# Fitting a two-helix binder to a patch of grease and mixed charge

The target was a very-short-patch-repair endonuclease, and the site to be covered poses an awkward chemical problem. Greasy target residues (Leu2, Leu6, Met10, Leu14, Phe50) sit among acids (Glu13, Asp20, Glu22, Asp52) and bases (Arg46, Lys47), with His17 in their midst. A binder must bury the grease without stranding a charge or setting it against its own kind.

The binder was a minibinder of 70 residues, which met the target through two helices. Edits were tried one after another, each on the best design so far, called the baseline. The structures are predictions, and every change in binding comes from a model's scoring of them; nothing was measured. Whether any of these designs really binds is unknown.

Target sequence: MLSKKLIYQMRSELLSHITDAEIATGNNCARLGYKVIYQQPITTGRKLYFADIYLPDIKTIVECDGGYHFTAKQRRKDGNRSAGIWRLGYHVVRLSNHDARDINKVKAKIDMILRKARGRR

Starting binder sequence: SKEELKKLKKEMEAFMKAHRKAFKEAKEEVRKENGNDKRLLKMVDKVFGKIYKKAKAAFLKAYEAVEAAQ

The two are predicted to dock like this:
Amino acid sequence: MLSKKLIYQMRSELLSHITDAEIATGNNCARLGYKVIYQQPITTGRKLYFADIYLPDIKTIVECDGGYHFTAKQRRKDGNRSAGIWRLGYHVVRLSNHDARDINKVKAKIDMILRKARGRR
Amino acid sequence: SKEELKKLKKEMEAFMKAHRKAFKEAKEEVRKENGNDKRLLKMVDKVFGKIYKKAKAAFLKAYEAVEAAQ
């Protein structure tokens, strides 16, 4: 098991490089009334994953699509599947940098994911 | 300006040096406490890769902004 000290050190490094999109997303989630945790460590058996934004009240991960979209998108997709996050009951919302700055789009995507989780369409 | 671009490059170089040192130290800590556990070492690899990607994206954004201002 990785030590809590090392996990905390790694989280601190990730937080030191927090992006404008992550800040905008977190601010909008907070305005919607959610508690917000940045770079939440999630252990999924054999993997450690740091979620960009975590909303504990609804067990939802919000990931920002920033930087190198083509390469980052592929790696992000593979990492989520490899981490087995959905098997642990986490919901995952993905936002573009543009959508992250629009509180109505953030709300709509979160509402859609929560609706799907309850078995509605 | 060209001076701002040189400063950004130097800052990225300093980050890379510190990053490599921190990465090596993290893997040494795992080995000291857990031996050569490949699963734990791979977890460290993955997270330090994410740290690098985030830092590189921030650097490229700053570099492009300075370039566009010229």
């Amino acid at each position: 098991m990785l030590s809590k000290k090392l996990i905390y050190q790694m989280r601190s490094e990730l937080l030191s490089h927090i992006t404008d999109a992550e800040i905008a997303t977190g601010n909008n989630c907070a305005r919607l009334g959610y508690k917000v945790i940045y770079q939440q460590p999630i252990t999924t058996g054999r993997k450690l994953y740091f979620a960009d934004i975590y909303l504990p009240d609804i067990k939802t991960i919000v990931e920002c699509d920033g930087g190198y979209h083509f390469t980052a998108k592929q790696r992000r997709k593979d990492g989520n599947r490899s981490a087995g996050i959905w098997r642990l009951g986490y919901h995952v919302v993905r936002l573009s940098n543009h959508d992250a700055r629009d509180i109505n789009k953030v709300k709509a995507k979160i509402d859609m994911i929560l609706r799907k989780a309850r078995g509605r369409r | 300006s060209k001076e701002e671009l040189k400063k950004l490059k130097k800052e990225m170089e300093a980050f890379m040096k510190a990053h490599r040192k921190a990465f090596k130290e993290a893997k040494e800590e795992v080995r000291k406490e857990n031996g050569n556990d490949k699963r734990l070492l791979k977890m460290v690899d993955k997270v330090f890769g994410k740290i690098y990607k985030k830092a590189k994206a921030a650097f490229l954004k700053a570099y492009e902004a300075v370039e566009a201002a010229q």

## Helix 1, from Ser3 to His17

The first mutant carried Glu29Asn. Glu29, on the binder's helix 1, hydrogen-bonded to the target's Ser3. The predicted affinity flag for Glu29Asn read up, and the mutant became the new baseline. Asn29 kept no lasting contact with the target, so the edit removed a hydrogen bond and was still favored. The contacts do not explain why.

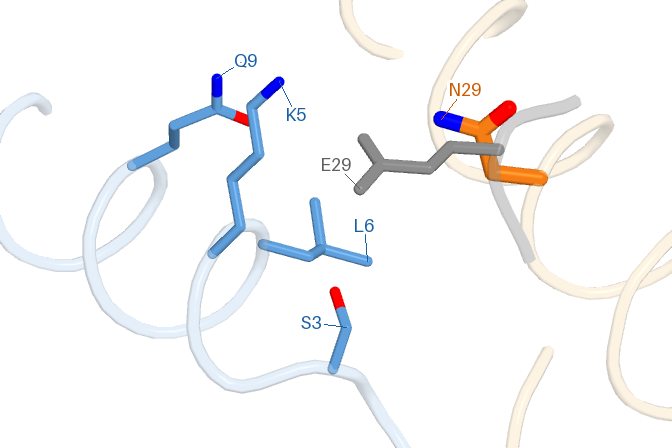
Close-up of Glu29Asn, with the old side chain in gray, the new one in orange and target residues Ser3, Lys5, Leu6 and Gln9 in blue. In every panel, a dashed line is a polar contact in that particular model; the text counts only contacts that most of the models share.

Next came Phe15Tyr, also on helix 1, where Phe15 lay against the target's His17. For predicted binding to the target, Phe15Tyr was inconsequential, and the baseline stayed as it was. Tyr15 still lay against His17, and the binder's Ile51 picked up a contact with the target's Met10. Tyrosine keeps the aromatic ring and adds a hydroxyl, which probably explains why so little changed.

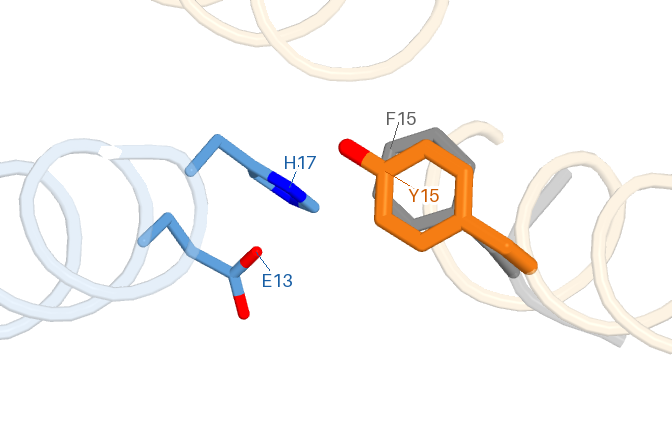
Close-up of Phe15Tyr, with target residues Glu13 and His17.

The third mutant combined Glu13Lys + Phe23His + Lys61Glu. Glu13 and Phe23, on helix 1, had no lasting contact with the target, while Lys61, far along helix 2, formed a salt bridge with the target's Asp20. Given Glu13Lys + Phe23His + Lys61Glu, the model would expect binding that is diminished, so the baseline was kept. Lys13 and His23 still touched nothing steadily, but Glu61 now sat near Asp20, acid beside acid. That repulsion is a plausible contributor, though three edits made together cannot be told apart.

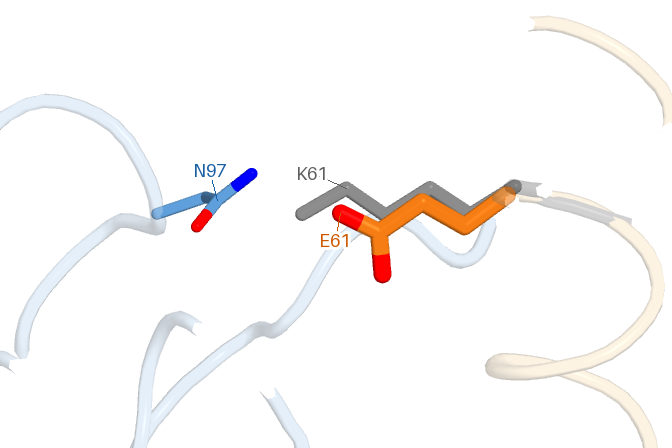
Close-up of Lys61Glu, with target residue Asn97 and the old binder laid onto the new pose.

Phe15His + Val30Leu returned to helix 1. Phe15 was still against the target's His17, and Val30 only grazed Leu2 and Leu6. The predicted affinity flag for Phe15His + Val30Leu read sharply down, and the baseline held. The model could not place this mutant reliably, so its contacts cannot be read. Histidine is more polar than phenylalanine, which may have mattered, but the pair does not separate that from the change at position 30.

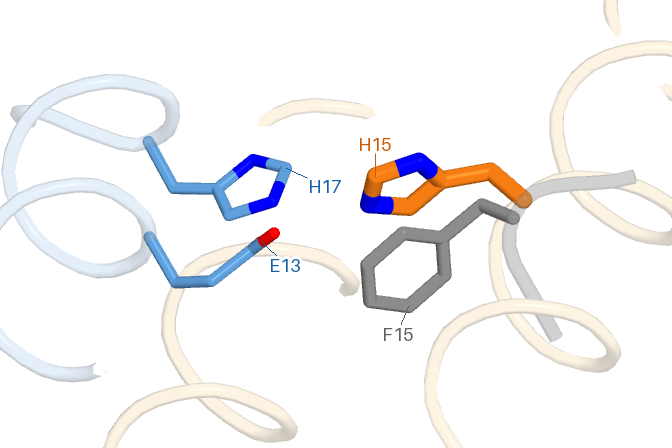
Close-up of Phe15His, with target residues Glu13 and His17.

## The middle of helix 2, around Lys50

Asn34Trp + Lys50Arg joined two distant positions. Asn34, near the end of helix 1, just brushed the target's Met1. Lys50, midway along helix 2, was far busier: it lay against Leu14, hydrogen-bonded to Gln39 and to the backbone of Phe50, and formed a salt bridge with Asp52. For predicted binding to the target, Asn34Trp + Lys50Arg was severely harmful, and the baseline was retained. The placement was again unreliable. Arginine keeps lysine's positive charge, so loss of charge cannot be the reason; the greater bulk of either new side chain might be.

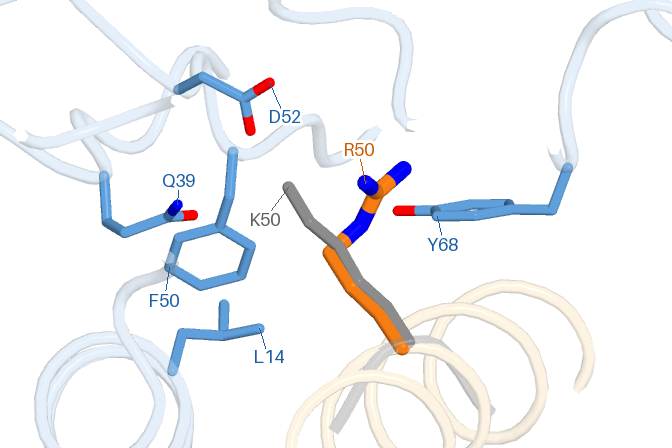
Close-up of Lys50Arg, laid onto the earlier design's pose, with target residues Leu14, Gln39, Phe50, Asp52 and Tyr68.

Val47Ile lay one helical turn before Lys50. Val47 touched the target's Met10, Leu48 and Phe50, a greasy cluster. Given Val47Ile, the model would expect binding that is essentially unaltered, and the baseline did not move. Ile47 met the same three residues, and the binder's Asp37 gained a salt bridge with the target's Arg46. Swapping one greasy, branched side chain for a slightly larger one was probably too mild a change to matter.

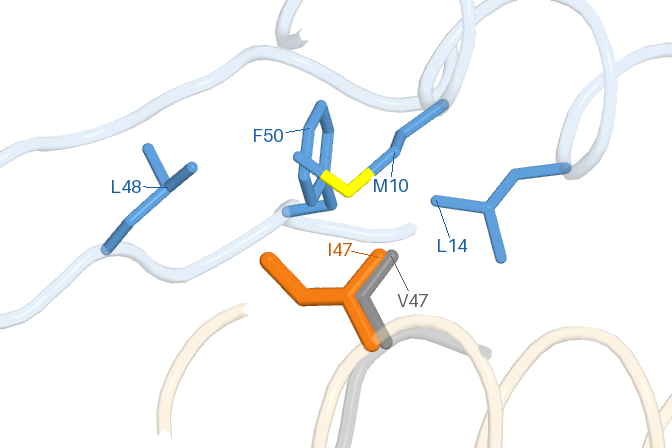
Close-up of Val47Ile, with target residues Met10, Leu14, Leu48 and Phe50.

Lys50Glu then changed position 50 alone. The old lysine still had its contacts with the target's Leu14, Gln39, Phe50 and Asp52. The predicted affinity flag for Lys50Glu read sharply down, so the baseline stood. No trustworthy placement came out, but the likely reason is charge: glutamate would put a negative group where lysine had paired with the acid Asp52.

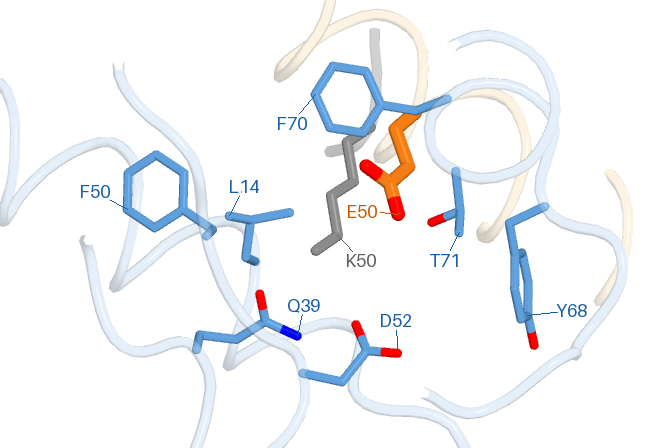
Close-up of Lys50Glu, with target residues Leu14, Gln39, Phe50, Asp52, Tyr68, Phe70 and Thr71.

## Along helix 2, from Arg46 to His17

Met43Gln + Phe48Tyr changed two helix 2 residues. Met43 lay against the target's Leu2, Arg46, Lys47 and Leu48; Phe48 lay against Met10. For predicted binding to the target, Met43Gln + Phe48Tyr was beneficial, and this mutant became the baseline. Gln43 hydrogen-bonded to the backbone of Arg46 and stayed against Lys47, while Tyr48 kept Met10 and added contact and a hydrogen bond with Glu13. Both edits put a polar group beside polar partners, which may be why they suited the site, but their shares are unknown.

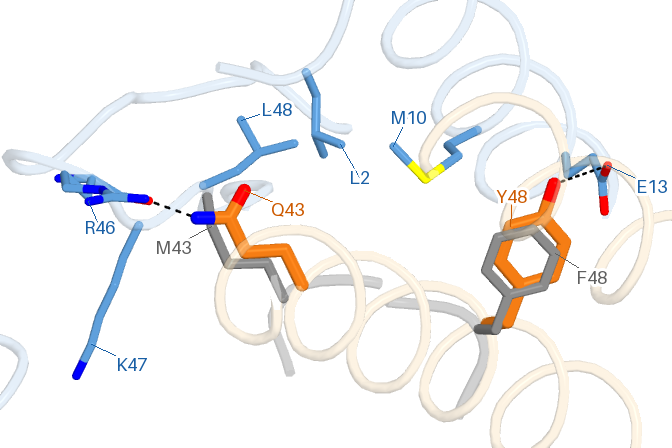
Close-up of Met43Gln + Phe48Tyr, with target residues Leu2, Met10, Glu13, Arg46, Lys47 and Leu48.

Gln43Asn + Lys54Leu + Ala55Met came next. Gln43 had the contacts just described. Lys54 lay against the target's Leu14 and His17, hydrogen-bonded to the backbone of His17 and formed a salt bridge with Glu22, while the small Ala55 rested against His17. Given Gln43Asn + Lys54Leu + Ala55Met, the model would expect binding that is greatly diminished, and the baseline was left alone. The placement could not be trusted. Leucine cannot pair with Glu22 as lysine did, which is one candidate reason among three edits.

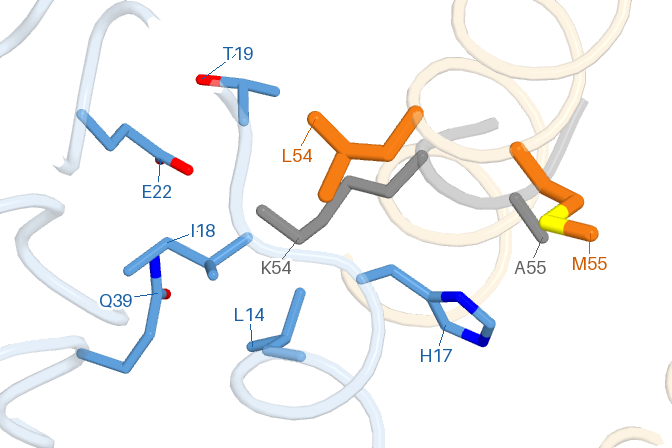
Close-up of Lys54Leu + Ala55Met, with target residues Leu14, His17, Ile18, Thr19, Glu22 and Gln39.

## Between the helices and out to Asp20

Ala22Lys + Val47Thr + Ala58Arg touched both helices. Ala22, on helix 1, only skimmed the target's Glu13; Val47 now lay against Met10 and Phe50; Ala58, on helix 2, had no lasting contact. The predicted affinity flag for Ala22Lys + Val47Thr + Ala58Arg read up, and the trio was carried forward as the baseline. Lys22 formed a salt bridge with Glu13, Arg58 hydrogen-bonded to His17 and lay against it, and Thr47 held on to Met10 and Phe50. The binder's Gln43 also reached Leu48. The new pairing of opposite charges at Glu13 probably helped, though no single edit can be credited.

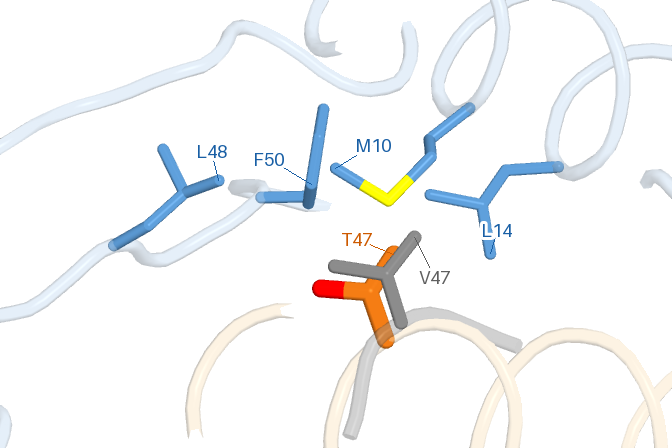
Close-up of Val47Thr, with target residues Met10, Leu14, Leu48 and Phe50.

Lys46Asp + Lys56Glu + Lys61Glu replaced three helix 2 lysines with acids. Lys46 and Lys56 had no lasting contact, and Lys61 held its salt bridge with the target's Asp20. For predicted binding to the target, Lys46Asp + Lys56Glu + Lys61Glu was inconsequential, and the baseline remained. Asp46 and Glu56 still made no lasting contact, and Glu61 again faced Asp20 with like charge, while the binder's Ala57 gained contact with Tyr68. The Lys61 salt bridge therefore looks less important than it first appeared, unless another edit offset its loss.

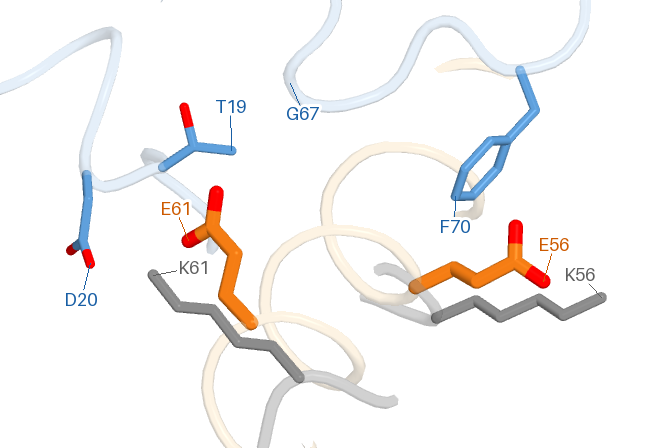
Close-up of Lys61Glu + Lys56Glu, with target residues Thr19, Asp20, Gly67 and Phe70.

## Around His17 and Glu13

Phe15Thr revisited helix 1, where Phe15 still lay against the target's His17. Given Phe15Thr, the model would expect binding that is improved, and the mutant became the baseline. Thr15 made only a slight contact with His17. The binder's His19 now hydrogen-bonded to both Glu13 and His17, while Lys22 lost its salt bridge with Glu13 and Lys54 its hydrogen bond to the backbone of His17. Threonine is much smaller than phenylalanine, so it may have left more room for His19, but the mixed gains and losses do not settle the matter.

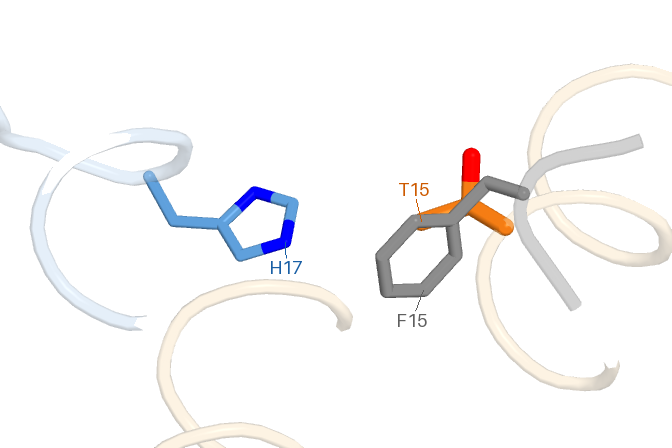
Close-up of Phe15Thr, with target residue His17.

His19Tyr + Arg39Lys + Lys50Leu spanned both helices. His19 had its new contacts with Glu13 and His17; Arg39, at the start of helix 2, lay against the target's Arg46 despite their like charges; Lys50 kept its full set of partners. The predicted affinity flag for His19Tyr + Arg39Lys + Lys50Leu read down, and the baseline was unchanged. Tyr19 held both of its partners but lost the hydrogen bond to Glu13, and Lys39 behaved much as Arg39 had. Leu50 kept only Leu14. Leucine has no charge to offer Asp52, a likely part of the loss, though not an isolated one.

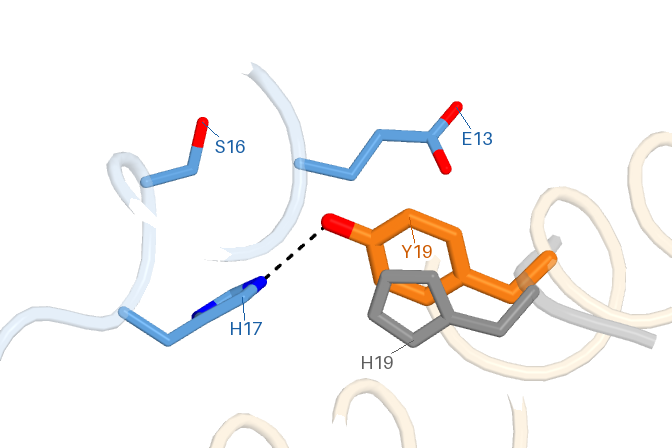
Close-up of His19Tyr, with target residues Glu13, Ser16 and His17.

## The Arg46 end and the ridge of helix 2

Gln43Ala tested position 43 alone. Gln43 hydrogen-bonded to the backbone of the target's Arg46 and lay against Lys47 and Leu48. For predicted binding to the target, Gln43Ala was inconsequential, and the baseline stayed put. Ala43 made only faint contact with Leu2, Arg46 and Leu48, and the binder's Val44 lost Leu2. In exchange, Asp37 formed a salt bridge with Arg46, Leu40 reached Arg46, and Lys54 hydrogen-bonded to the backbone of His17. These gains may have balanced the loss.

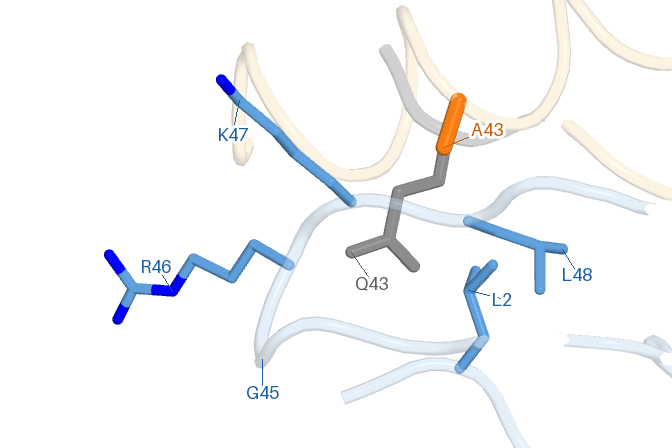
Close-up of Gln43Ala, with target residues Leu2, Gly45, Arg46, Lys47 and Leu48.

Arg39Asp reversed the charge facing the target's Arg46, which Arg39 had touched as like beside like. Given Arg39Asp, the model would expect binding that is about unaltered, so the baseline was kept. Asp39 did form a salt bridge with Arg46, and Lys54 again bonded to the backbone of His17. On paper the contacts improved, and they do not show why the prediction stayed level.

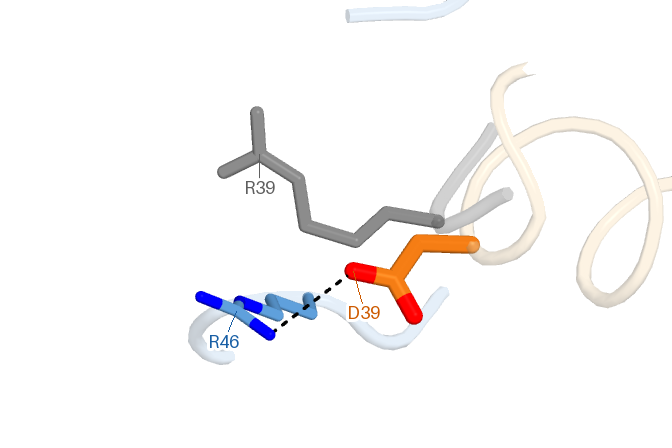
Close-up of Arg39Asp, with target residue Arg46.

Leu40Met + Ile51Met + Ala55Tyr worked along helix 2. Leu40 covered the target's Met1 and Leu2, Ile51 covered Glu13 and Leu14, and Ala55 rested against His17. The predicted affinity flag for Leu40Met + Ile51Met + Ala55Tyr read sharply down, leaving the baseline in place. All three new side chains kept their old partners, and Lys22 regained its salt bridge with Glu13. Elsewhere, however, His19 lost its packing against Glu13, Ala26 lost Leu6, and Tyr48 lost a hydrogen bond to Gln9. Tyrosine is far bulkier than alanine and may have disturbed its surroundings, but the trio leaves this open.

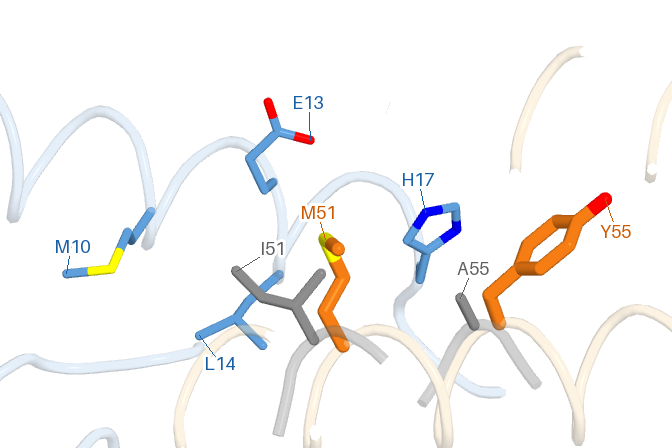
Close-up of Ile51Met + Ala55Tyr, with target residues Met10, Glu13, Leu14 and His17.

## The final design

The overall best was therefore the Phe15Thr mutant, which also carried Ala22Lys, Glu29Asn, Met43Gln, Val47Thr, Phe48Tyr and Ala58Arg. Its predicted binding was far better than that of the starting design, and its interface was modelled with confidence.

Final binder sequence: SKEELKKLKKEMEATMKAHRKKFKEAKENVRKENGNDKRLLKQVDKTYGKIYKKAKARFLKAYEAVEAAQ

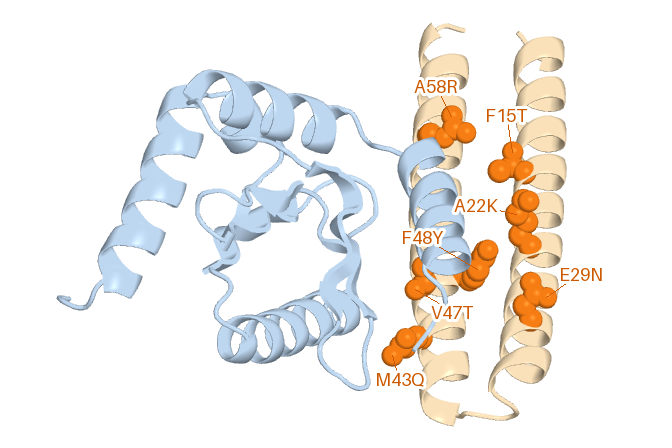
The whole final complex, with the target in pale blue, the binder in pale orange and the side chains that differ from the start as orange spheres.

## What this target wants from a binder

The predictions favor a lysine at binder position 50 most clearly. It serves the target's Leu14, Gln39, Phe50 and Asp52 together; glutamate alone was heavily penalized, and arginine and leucine did poorly in company with other edits.

Around the target's Met10, the predictions favor modest side chains at position 47, where valine and isoleucine scored alike and threonine arrived in a favored trio. Tyrosine at 48 can cover Met10 and bond to Glu13, though its benefit was never separated from that of Gln43. Leu40 and Ile51 cover grease at Leu2 and Leu14; methionine at both appeared only in a poor trio, so the case for keeping them is suggestive.

Near His17, the predictions favor a small threonine at 15, with His19 close by, and probably a small alanine at 55, since both larger replacements there came in strongly disfavored mutants. Lys54 offers a positive charge to Glu22, Lys22 lies by Glu13 and Arg58 meets His17, but none of these three was tested alone.

Other positions look tolerant. Glutamine and alanine at 43 scored alike, as did arginine and aspartate at 39, and Lys61 gave mixed results. Asn29 was favored without a visible reason. What to avoid, above all, is a negative charge at position 50; bulk at 55 and the loss of positive charge at 54 are more tentative warnings. A new salt bridge or hydrogen bond is not, by itself, a promise of better predicted binding.